The nanobody covered a mixed surface on a bacterial BrnT family toxin: a hydrophobic patch formed by the N-terminal segment, a helix and nearby strands, bordered by a loop offering an arginine and exposed backbone.

Target sequence: MARARFEWDSKKDEGNPEKHGVSFARAQFAFADPHRVIAEDIQHSSDERRHYCFGWVDGGILTVRFTFRNDVIRIFGAGYWRKGRRIYERENKIHRRASRRPQGYS

Starting binder: QVQLVESGGGLVQPGGSLRLSCAASGFPFLLYDMTWVRQAPGKGPEWIATIDLFGSTEYDDSTKGRFTISRDNAKNTLYLQMTSLKPEDTALYYCAKPKDGGGGFPGLEDLYRGPGTQVTVSS

The two are predicted to dock like this:
């Protein structure tokens, strides 16, 4: 229970690299970015809450569309989209003055 | 509304142990790095430990080996197990999450924190 687990529909994943240049297996690493941005997709969160994670993966800011339950994160979309990059950059300008994990973690 | 509620503090003798808990609500706990911070009277805040959503942990050198951070994502709860407590560990201990919009730990200034739980180590 101390670690998030990732899952996805294999049929959706099979087409994602050709369309958007990233597999869902790679997309999970957006969650390893300490500067990642998490947002709820209020417009599309009717029956199940849908979210975005914006994070650095493979030289770009990736938008990951996901849901979660308990300790499982389910990825259902991923791509390098301009709107997601702008959101990530805007949010990190607000927080980057505190910058990376400072030496004052102590 | 985001809430972090710490508990488990108290008065303990040097060498003793305590387990702090932090009940989280109002946000998707699973998705965030979580952090313990302490602050002694007259001192600035001091980072203690951070745990990410992959279960990876980092500790300040002063408490490494004595304190253990852990999380239970099913219960939306963060823990700090403290052992071999010393008088210099006396402080207000609070758990923290990244501010809205952030998922990781960018620094002490960008944290949302709870009200804290007092730990007093004294003979």
């Amino acid at each position: 229970m101390a670690r998030a687990r990732f899952e996805w529909d294999s049929k959706k994943d099979e087409g994602n690299p050709e369309k958007h240049g990233v597999s869902f297996a790679r997309a999970q690493f957006a969650f390893a970015d300490p500067h990642r941005v998490i947002a709820e997709d209020i417009q599309h969160s009717s029956d199940e809450r849908r979210h975005y994670c914006f994070g650095w993966v493979d030289g770009g800011i990736l938008t990951v569309r996901f849901t979660f339950r308990n300790d499982v994160i389910r990825i259902f979309g991923a791509g390098y989209w301009r709107k997601g990059r702008r959101i990530y950059e805007r949010e990190n300008k607000i927080h980057r003055r505190a910058s990376r994990r400072p030496q004052g973690y102590s | 509304q985001v809430q972090l509620v710490e508990s488990g503090g108290g008065l303990v003798q040097p060498g003793g142990s305590l387990r702090l808990s932090c009940a989280a609500s109002g946000f998707p706990f699973l998705l965030y790095d979580m952090t313990w911070v302490r602050q002694a009277p007259g001192k600035g805040p001091e980072w203690i430990a951070t745990i990410d959503l992959f279960g990876s942990t980092e500790y300040d050198d002063s408490t490494k080996g004595r304190f253990t951070i852990s999380r239970d994502n099913a219960k939306n709860t963060l823990y700090l197990q403290m052992t071999s407590l010393k008088p210099e560990d006396t402080a207000l201990y609070y758990c923290a999450k990244p501010k809205d919009g952030g998922g990781g730990f960018p620094g002490l200034e960008d944290l949302y924190r709870g009200p804290g739980t007092q730990v007093t180590v004294s003979s």

Binder Pro28, Leu30 and Leu31 in CDR1, with Leu53 and Phe54 in CDR2, lay over the patch. Binder Asp33 formed a salt bridge with target Arg36, and CDR3 glycines hydrogen-bonded to the backbone of target Arg36 and Ile38. All structures and outcomes here were predicted by a model, with none checked by experiment. Swaps always refer to the binder, and each variant was compared with the parent sequence, the best design up to that point.

The first variant combined p.Ser56Ile in CDR2 with p.Asp100Phe in CDR3. The serine had no stable partner, and the aspartate grazed target Glu91 and His95. Predicted binding was improved, and both swaps entered the parent sequence. The phenylalanine packed against target Val37 and Glu91 and made a backbone hydrogen bond with Ile38. Replacing an acid near a glutamate with a nonpolar ring plausibly helped, though neither swap was tested alone.

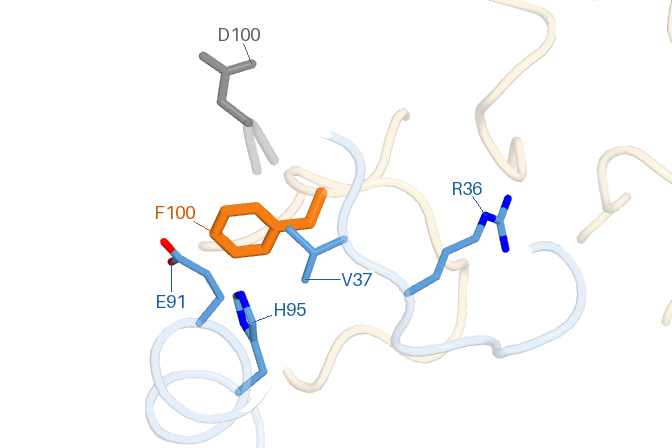
The p.Asp100Phe swap near target Arg36, Val37, Glu91 and His95 (blue), with the old side chain gray, the new one orange and the old binder laid onto the new pose. Dashes in these pictures mark polar contacts in a single prediction; the discussion ignores those that don't recur across predictions.

Next came p.Leu31Ile in CDR1, with p.Gly101Glu and p.Leu111Tyr in CDR3. Binder Leu31 had contacted target Phe66, Phe68 and Ile73; it and the glycine both hydrogen-bonded to target Arg36, while binder Leu111 met target Tyr105. Predicted binding was greatly reduced. The binder could not be placed reliably, leaving no contacts to interpret.

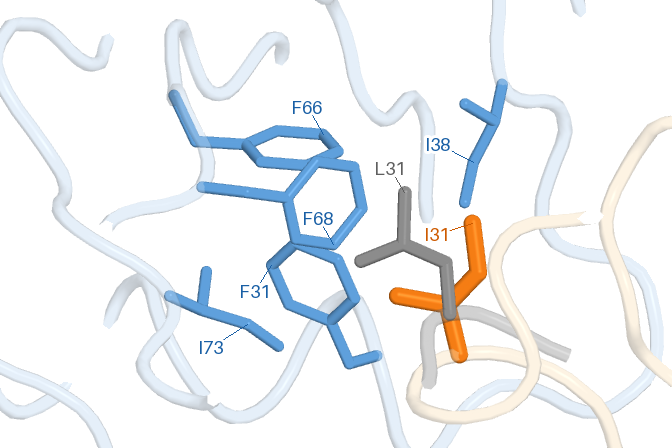
The p.Leu31Ile swap, with target Phe31, Phe66, Phe68 and Ile73.

In CDR3, p.Gly103Glu and p.Leu108Phe replaced a glycine bonded to the backbone of target Pro34 and a leucine resting on target Gly104. By the model, this variant was far less likely to bind. The glutamate kept the backbone bond, but the new phenylalanine found no lasting partner, and the binder shifted, separating its Phe100 from target Val37 and Ile38. The loop may have needed glycine's flexibility here.

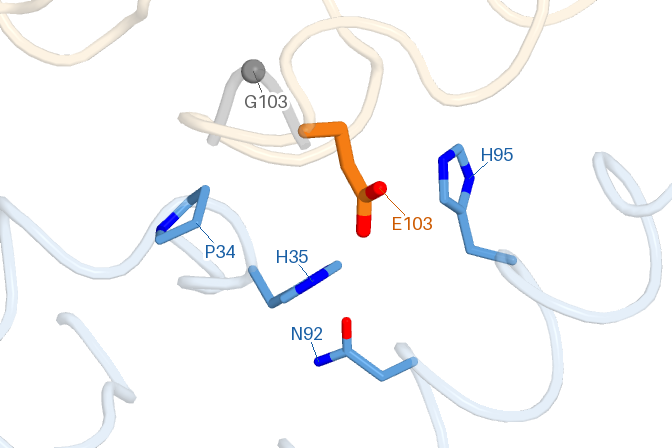
The p.Gly103Glu swap, with target Pro34, His35, Asn92 and His95.

Another CDR3 pair, p.Phe100Gly and p.Pro106Glu, removed the ring lying against target Val37 and Glu91 and a proline that brushed target His95, Arg96 and Gln103. Predicted binding was reduced. In a shifted pose, the glutamate reached target His35, while the glycine only skimmed His95. Lost ring packing was a likely cost.

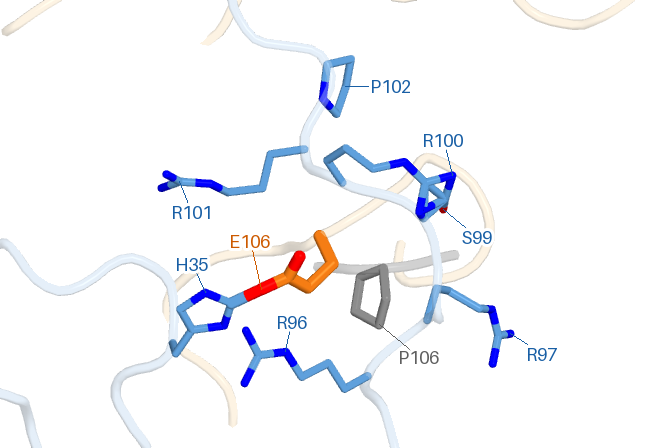
The p.Pro106Glu swap, with target His35, Arg96, Arg97 and Arg100.

The swaps p.Gly55Tyr in CDR2 and p.Phe105Arg in CDR3 changed lightly engaged residues, the glycine near target Ala2 and the phenylalanine near target Pro102, Gln103 and Tyr105. The model rated binding less likely. The new tyrosine lay along target Met1 to Arg3 and hydrogen-bonded to Ala2, but the new arginine held no contact. Framework Arg71 and Asn73 of the binder lost the target's N-terminus, suggesting that the tyrosine displaced existing interactions.

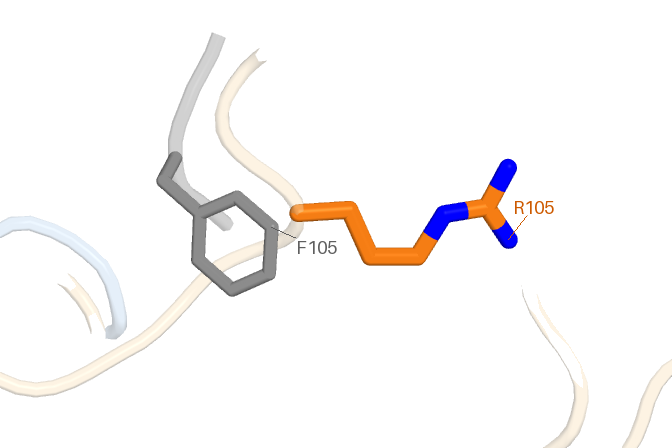
The p.Phe105Arg swap, with the old binder overlaid on the new pose and no target residue close enough to draw.

A further variant joined p.Pro28Asn, at a CDR1 contact with target Phe68, to p.Phe100Tyr and p.Phe105Asp, at the well-packed and loosely held CDR3 rings respectively. Predicted binding was sharply reduced. The asparagine retained target Phe68 and hydrogen-bonded to His51, while the aspartate grazed target Pro34 and His35. The tyrosine met target His95 in place of Val37, Ile38 and Glu91, but these shifted contacts singled out no cause.

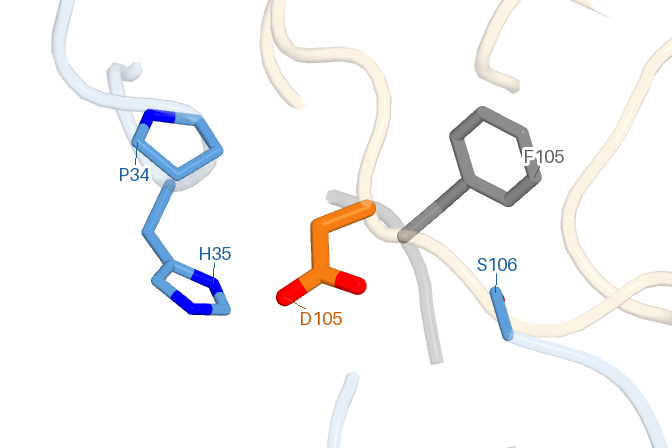
The p.Phe105Asp swap near target Pro34, His35 and Ser106, with the old binder overlaid on the new pose.

With p.Gly102Asn and p.Phe105Tyr, the same loosely held ring changed alongside a CDR3 glycine that skimmed target Asp33 to Arg36. Predicted binding was essentially unchanged, and the parent sequence stayed. The asparagine packed against target Arg36 and Ile38, with a backbone hydrogen bond to the former, but binder Phe100 lost target Val37 and Ile38. Gains and losses may have cancelled.

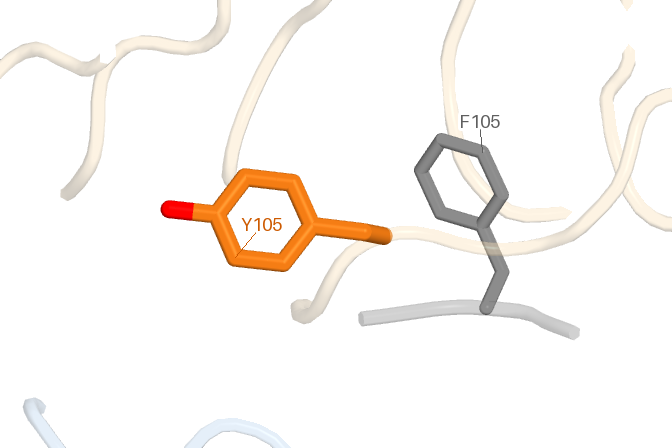
The p.Phe105Tyr swap, with the old binder overlaid on the new pose and no target residue within drawing range.

The p.Phe105Tyr swap recurred with p.Tyr32Asp in CDR1 and p.Phe100Leu. Binder Tyr32 had lightly touched target Arg36 and Ile38, while binder Phe100 engaged target Val37, Ile38 and Glu91. This combination was less likely to bind, by the model. Of those three partners, leucine kept only Glu91; the aspartate grazed target Arg36, and the new tyrosine had no stable contact. Binder Gly101 and Gly103 also lost hydrogen bonds, so leucine may have supported the loop less well than phenylalanine.

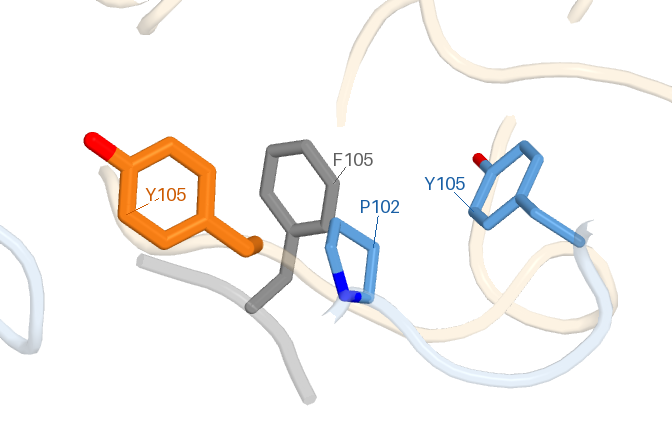
The p.Phe105Tyr swap, with target Pro102 and Tyr105.

The next variant carried p.Leu30Lys, p.Asp33Trp and p.Pro106Trp. The leucine had covered target Ala4, Phe68, Asp71 and Ile73, the aspartate paired with target Arg36, and the proline made only glancing contacts. A large reduction in predicted binding followed, with no dependable pose. A charge on the hydrophobic patch or crowding by the tryptophans could have been responsible.

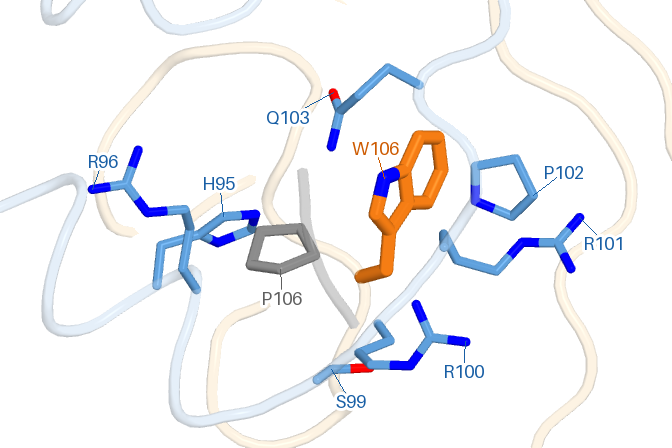
The p.Pro106Trp swap, with target His95, Arg96, Pro102 and Gln103.

Within CDR1, p.Pro28Thr and p.Asp33Ser put small hydroxyl side chains at the contacts with target Phe68 and Arg36. The model made binding far less likely. It gave no trustworthy arrangement of the complex, so the cause remained unresolved.

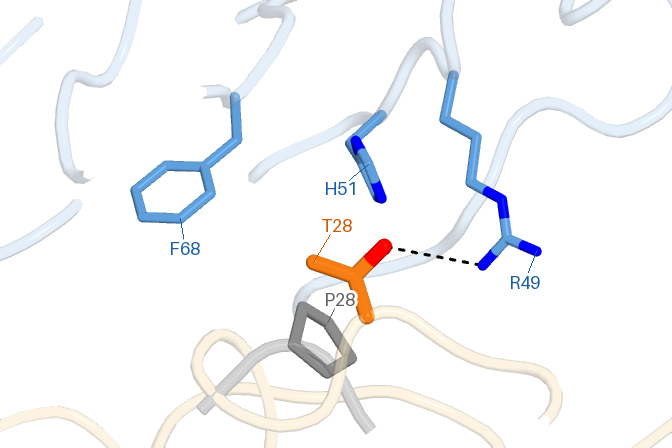
The p.Pro28Thr swap, with target Arg49, His51 and Phe68.

Also in CDR1, p.Leu30Arg, p.Tyr32Lys and p.Thr35Ser replaced the leucine on the patch, the tyrosine near target Arg36 and a threonine without a stable partner. Predicted binding was greatly reduced, and the pose was uncertain. Losing nonpolar packing and adding positive charge near an arginine were both plausible penalties.

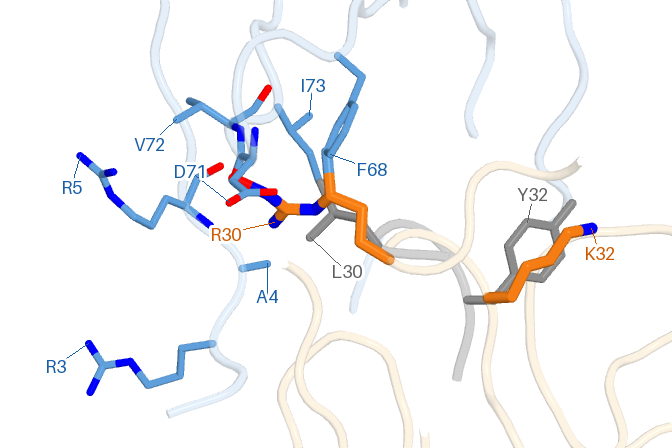
The p.Leu30Arg and p.Tyr32Lys swaps, with target Ala4, Phe68, Asp71 and Ile73.

One variant spanned all three CDRs with p.Pro28Arg, p.Asp52Asn and p.Leu108Phe. The proline had touched target Phe68 and the leucine target Gly104, while the aspartate had no lasting contact. By the model, binding became more likely, and all three swaps were carried forward. The arginine still lay against target Phe68, the phenylalanine reached target Pro102, and the asparagine remained unengaged. As the pose shifted, binder Gly102 gained a hydrogen bond to target Arg36, although binder Phe100 lost its earlier contacts. Arginine may have suited the nearby target acids, but no swap could be credited alone.

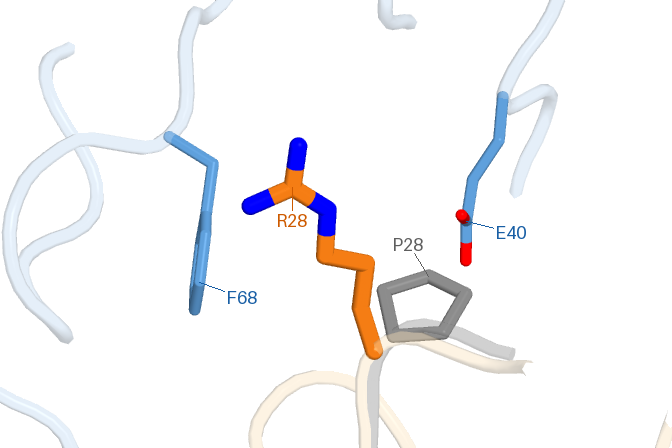
The p.Pro28Arg swap, with target Glu40 and Phe68.

This parent sequence then received p.Phe54Asp in CDR2, with p.Gly102Ala and p.Asp110Leu in CDR3. The ring had packed against target Phe6, Phe31 and Ala32, the glycine bonded to target Arg36, and the aspartate brushed target His95 and Ala98. Predicted binding was strongly reduced. The alanine preserved the backbone bonds and the leucine grazed target His95, but the new aspartate scarcely met the patch. Exchanging an aromatic ring for a charge there was probably costly.

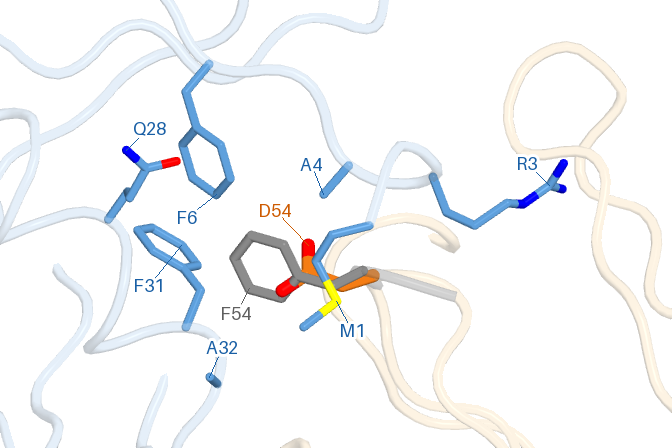
The p.Phe54Asp swap, with target Ala4, Phe6, Phe31 and Ala32.

The pair p.Leu53Phe and p.Gly104Ala altered a CDR2 leucine resting on target Ala4 and Phe31 and a CDR3 glycine bonded to target Pro34. Binding was less likely in the model. The alanine kept its bond and added packing. The ring reached target Phe6 and Ile73 as well, but lost leucine's backbone hydrogen bond with target Ala4. Binder Phe54 and Leu31 gave up those same two partners, suggesting crowding.

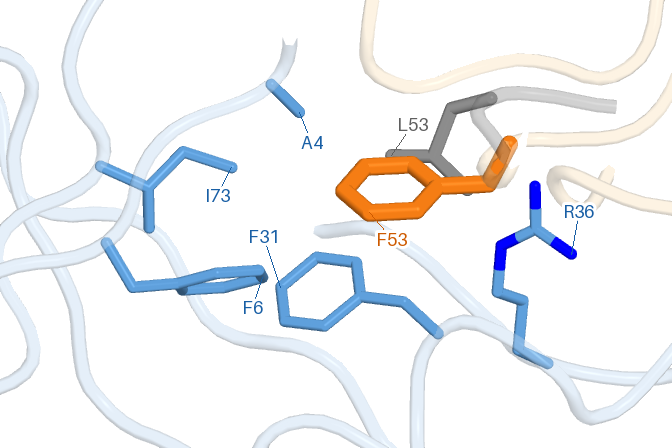
The p.Leu53Phe swap, with target Ala4, Phe6, Phe31 and Ile73.

With p.Arg28Ile and p.Phe54Tyr, the changes fell on the arginine beside target Phe68 and the ring on target Phe6, Phe31 and Ala32. Predicted binding was reduced. Both positions kept their partners, the isoleucine adding target His51 and the tyrosine a hydrogen bond to the backbone of target Gln28. However, binder Leu31 lost target Phe68 and binder Phe108 lost target Pro102, which may have outweighed the gains.

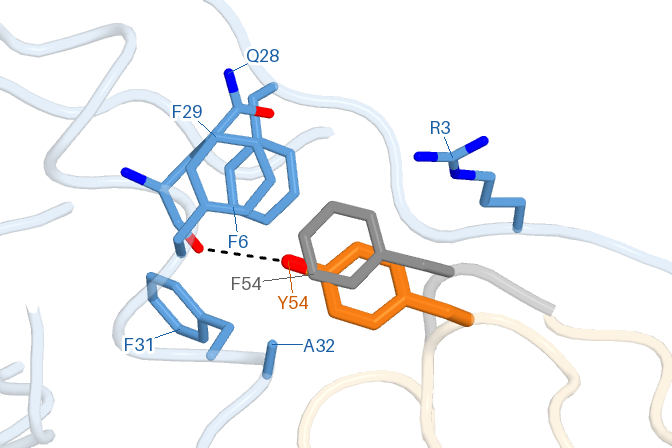
The p.Phe54Tyr swap, with target Phe6, Gln28, Phe31 and Ala32.

Another variant paired p.Asp33Ala, at the CDR1 salt bridge to target Arg36, with p.Glu58Tyr, at a CDR2 position without a stable contact. Predicted binding was improved, and both swaps were kept. Neither new residue engaged the target steadily. Instead the binder shifted: its Leu53 gained target Ala32, its Phe54 traded target Phe31 for Gln28, and its Gly101 gained a hydrogen bond to target Arg36 as its Gly102 lost one. The salt bridge appeared dispensable in this setting, and the benefit was probably indirect.

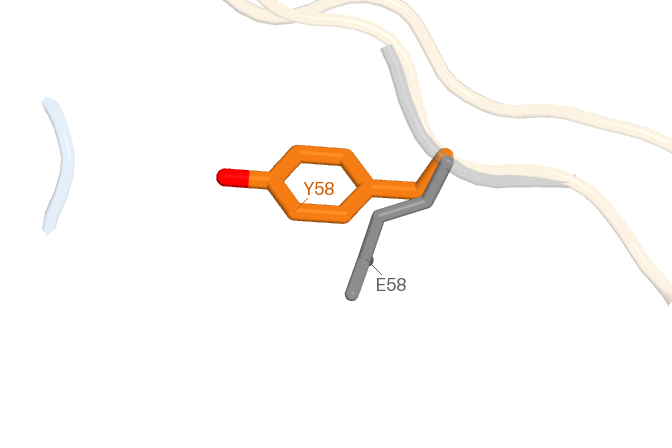
The p.Glu58Tyr swap, with the old binder overlaid on the new pose and no target residue near enough to show.

That variant was the best overall, with predicted binding greatly improved over the start and a confidently modelled interface. It carried p.Pro28Arg, p.Asp33Ala, p.Asp52Asn, p.Ser56Ile, p.Glu58Tyr, p.Asp100Phe and p.Leu108Phe.

Final binder: QVQLVESGGGLVQPGGSLRLSCAASGFRFLLYAMTWVRQAPGKGPEWIATINLFGITYYDDSTKGRFTISRDNAKNTLYLQMTSLKPEDTALYYCAKPKFGGGGFPGFEDLYRGPGTQVTVSS

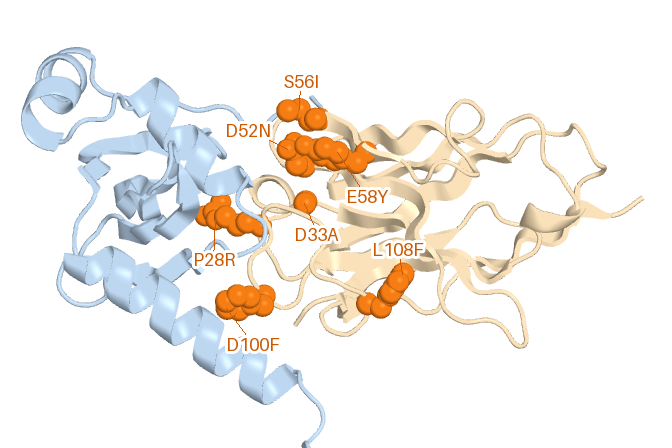
The final complex, with the target pale blue, the binder pale orange and side chains that differ from the start as orange spheres.

For this target, the predictions favored a nonpolar core: binder Leu30 and Leu31 around target Ile73, and binder Leu53 and Phe54 over target Phe6 and Ala32. At the edge, they favored binder Arg28, which in the final model lay against target Phe68 and formed a salt bridge with Asp71, while binder Arg71 and Asn73 held the target's N-terminus. In CDR3, they favored Phe100 against the target helix bearing Glu91, Asn92 and His95, and glycines at 101 and 103 for backbone bonds to target Arg36 and Asp33. Binder Asp110 added hydrogen bonds to target His95 and Ser99, although every improved variant had removed an acid elsewhere.

The predictions disfavored variants that placed charges at binder positions 30, 54, 101 or 103, enlarged Leu53 or Phe54, or replaced Phe100. Because swaps always came in groups, these preferences remained inferences, but they repeatedly argued against adding a local contact at the expense of the surrounding fit.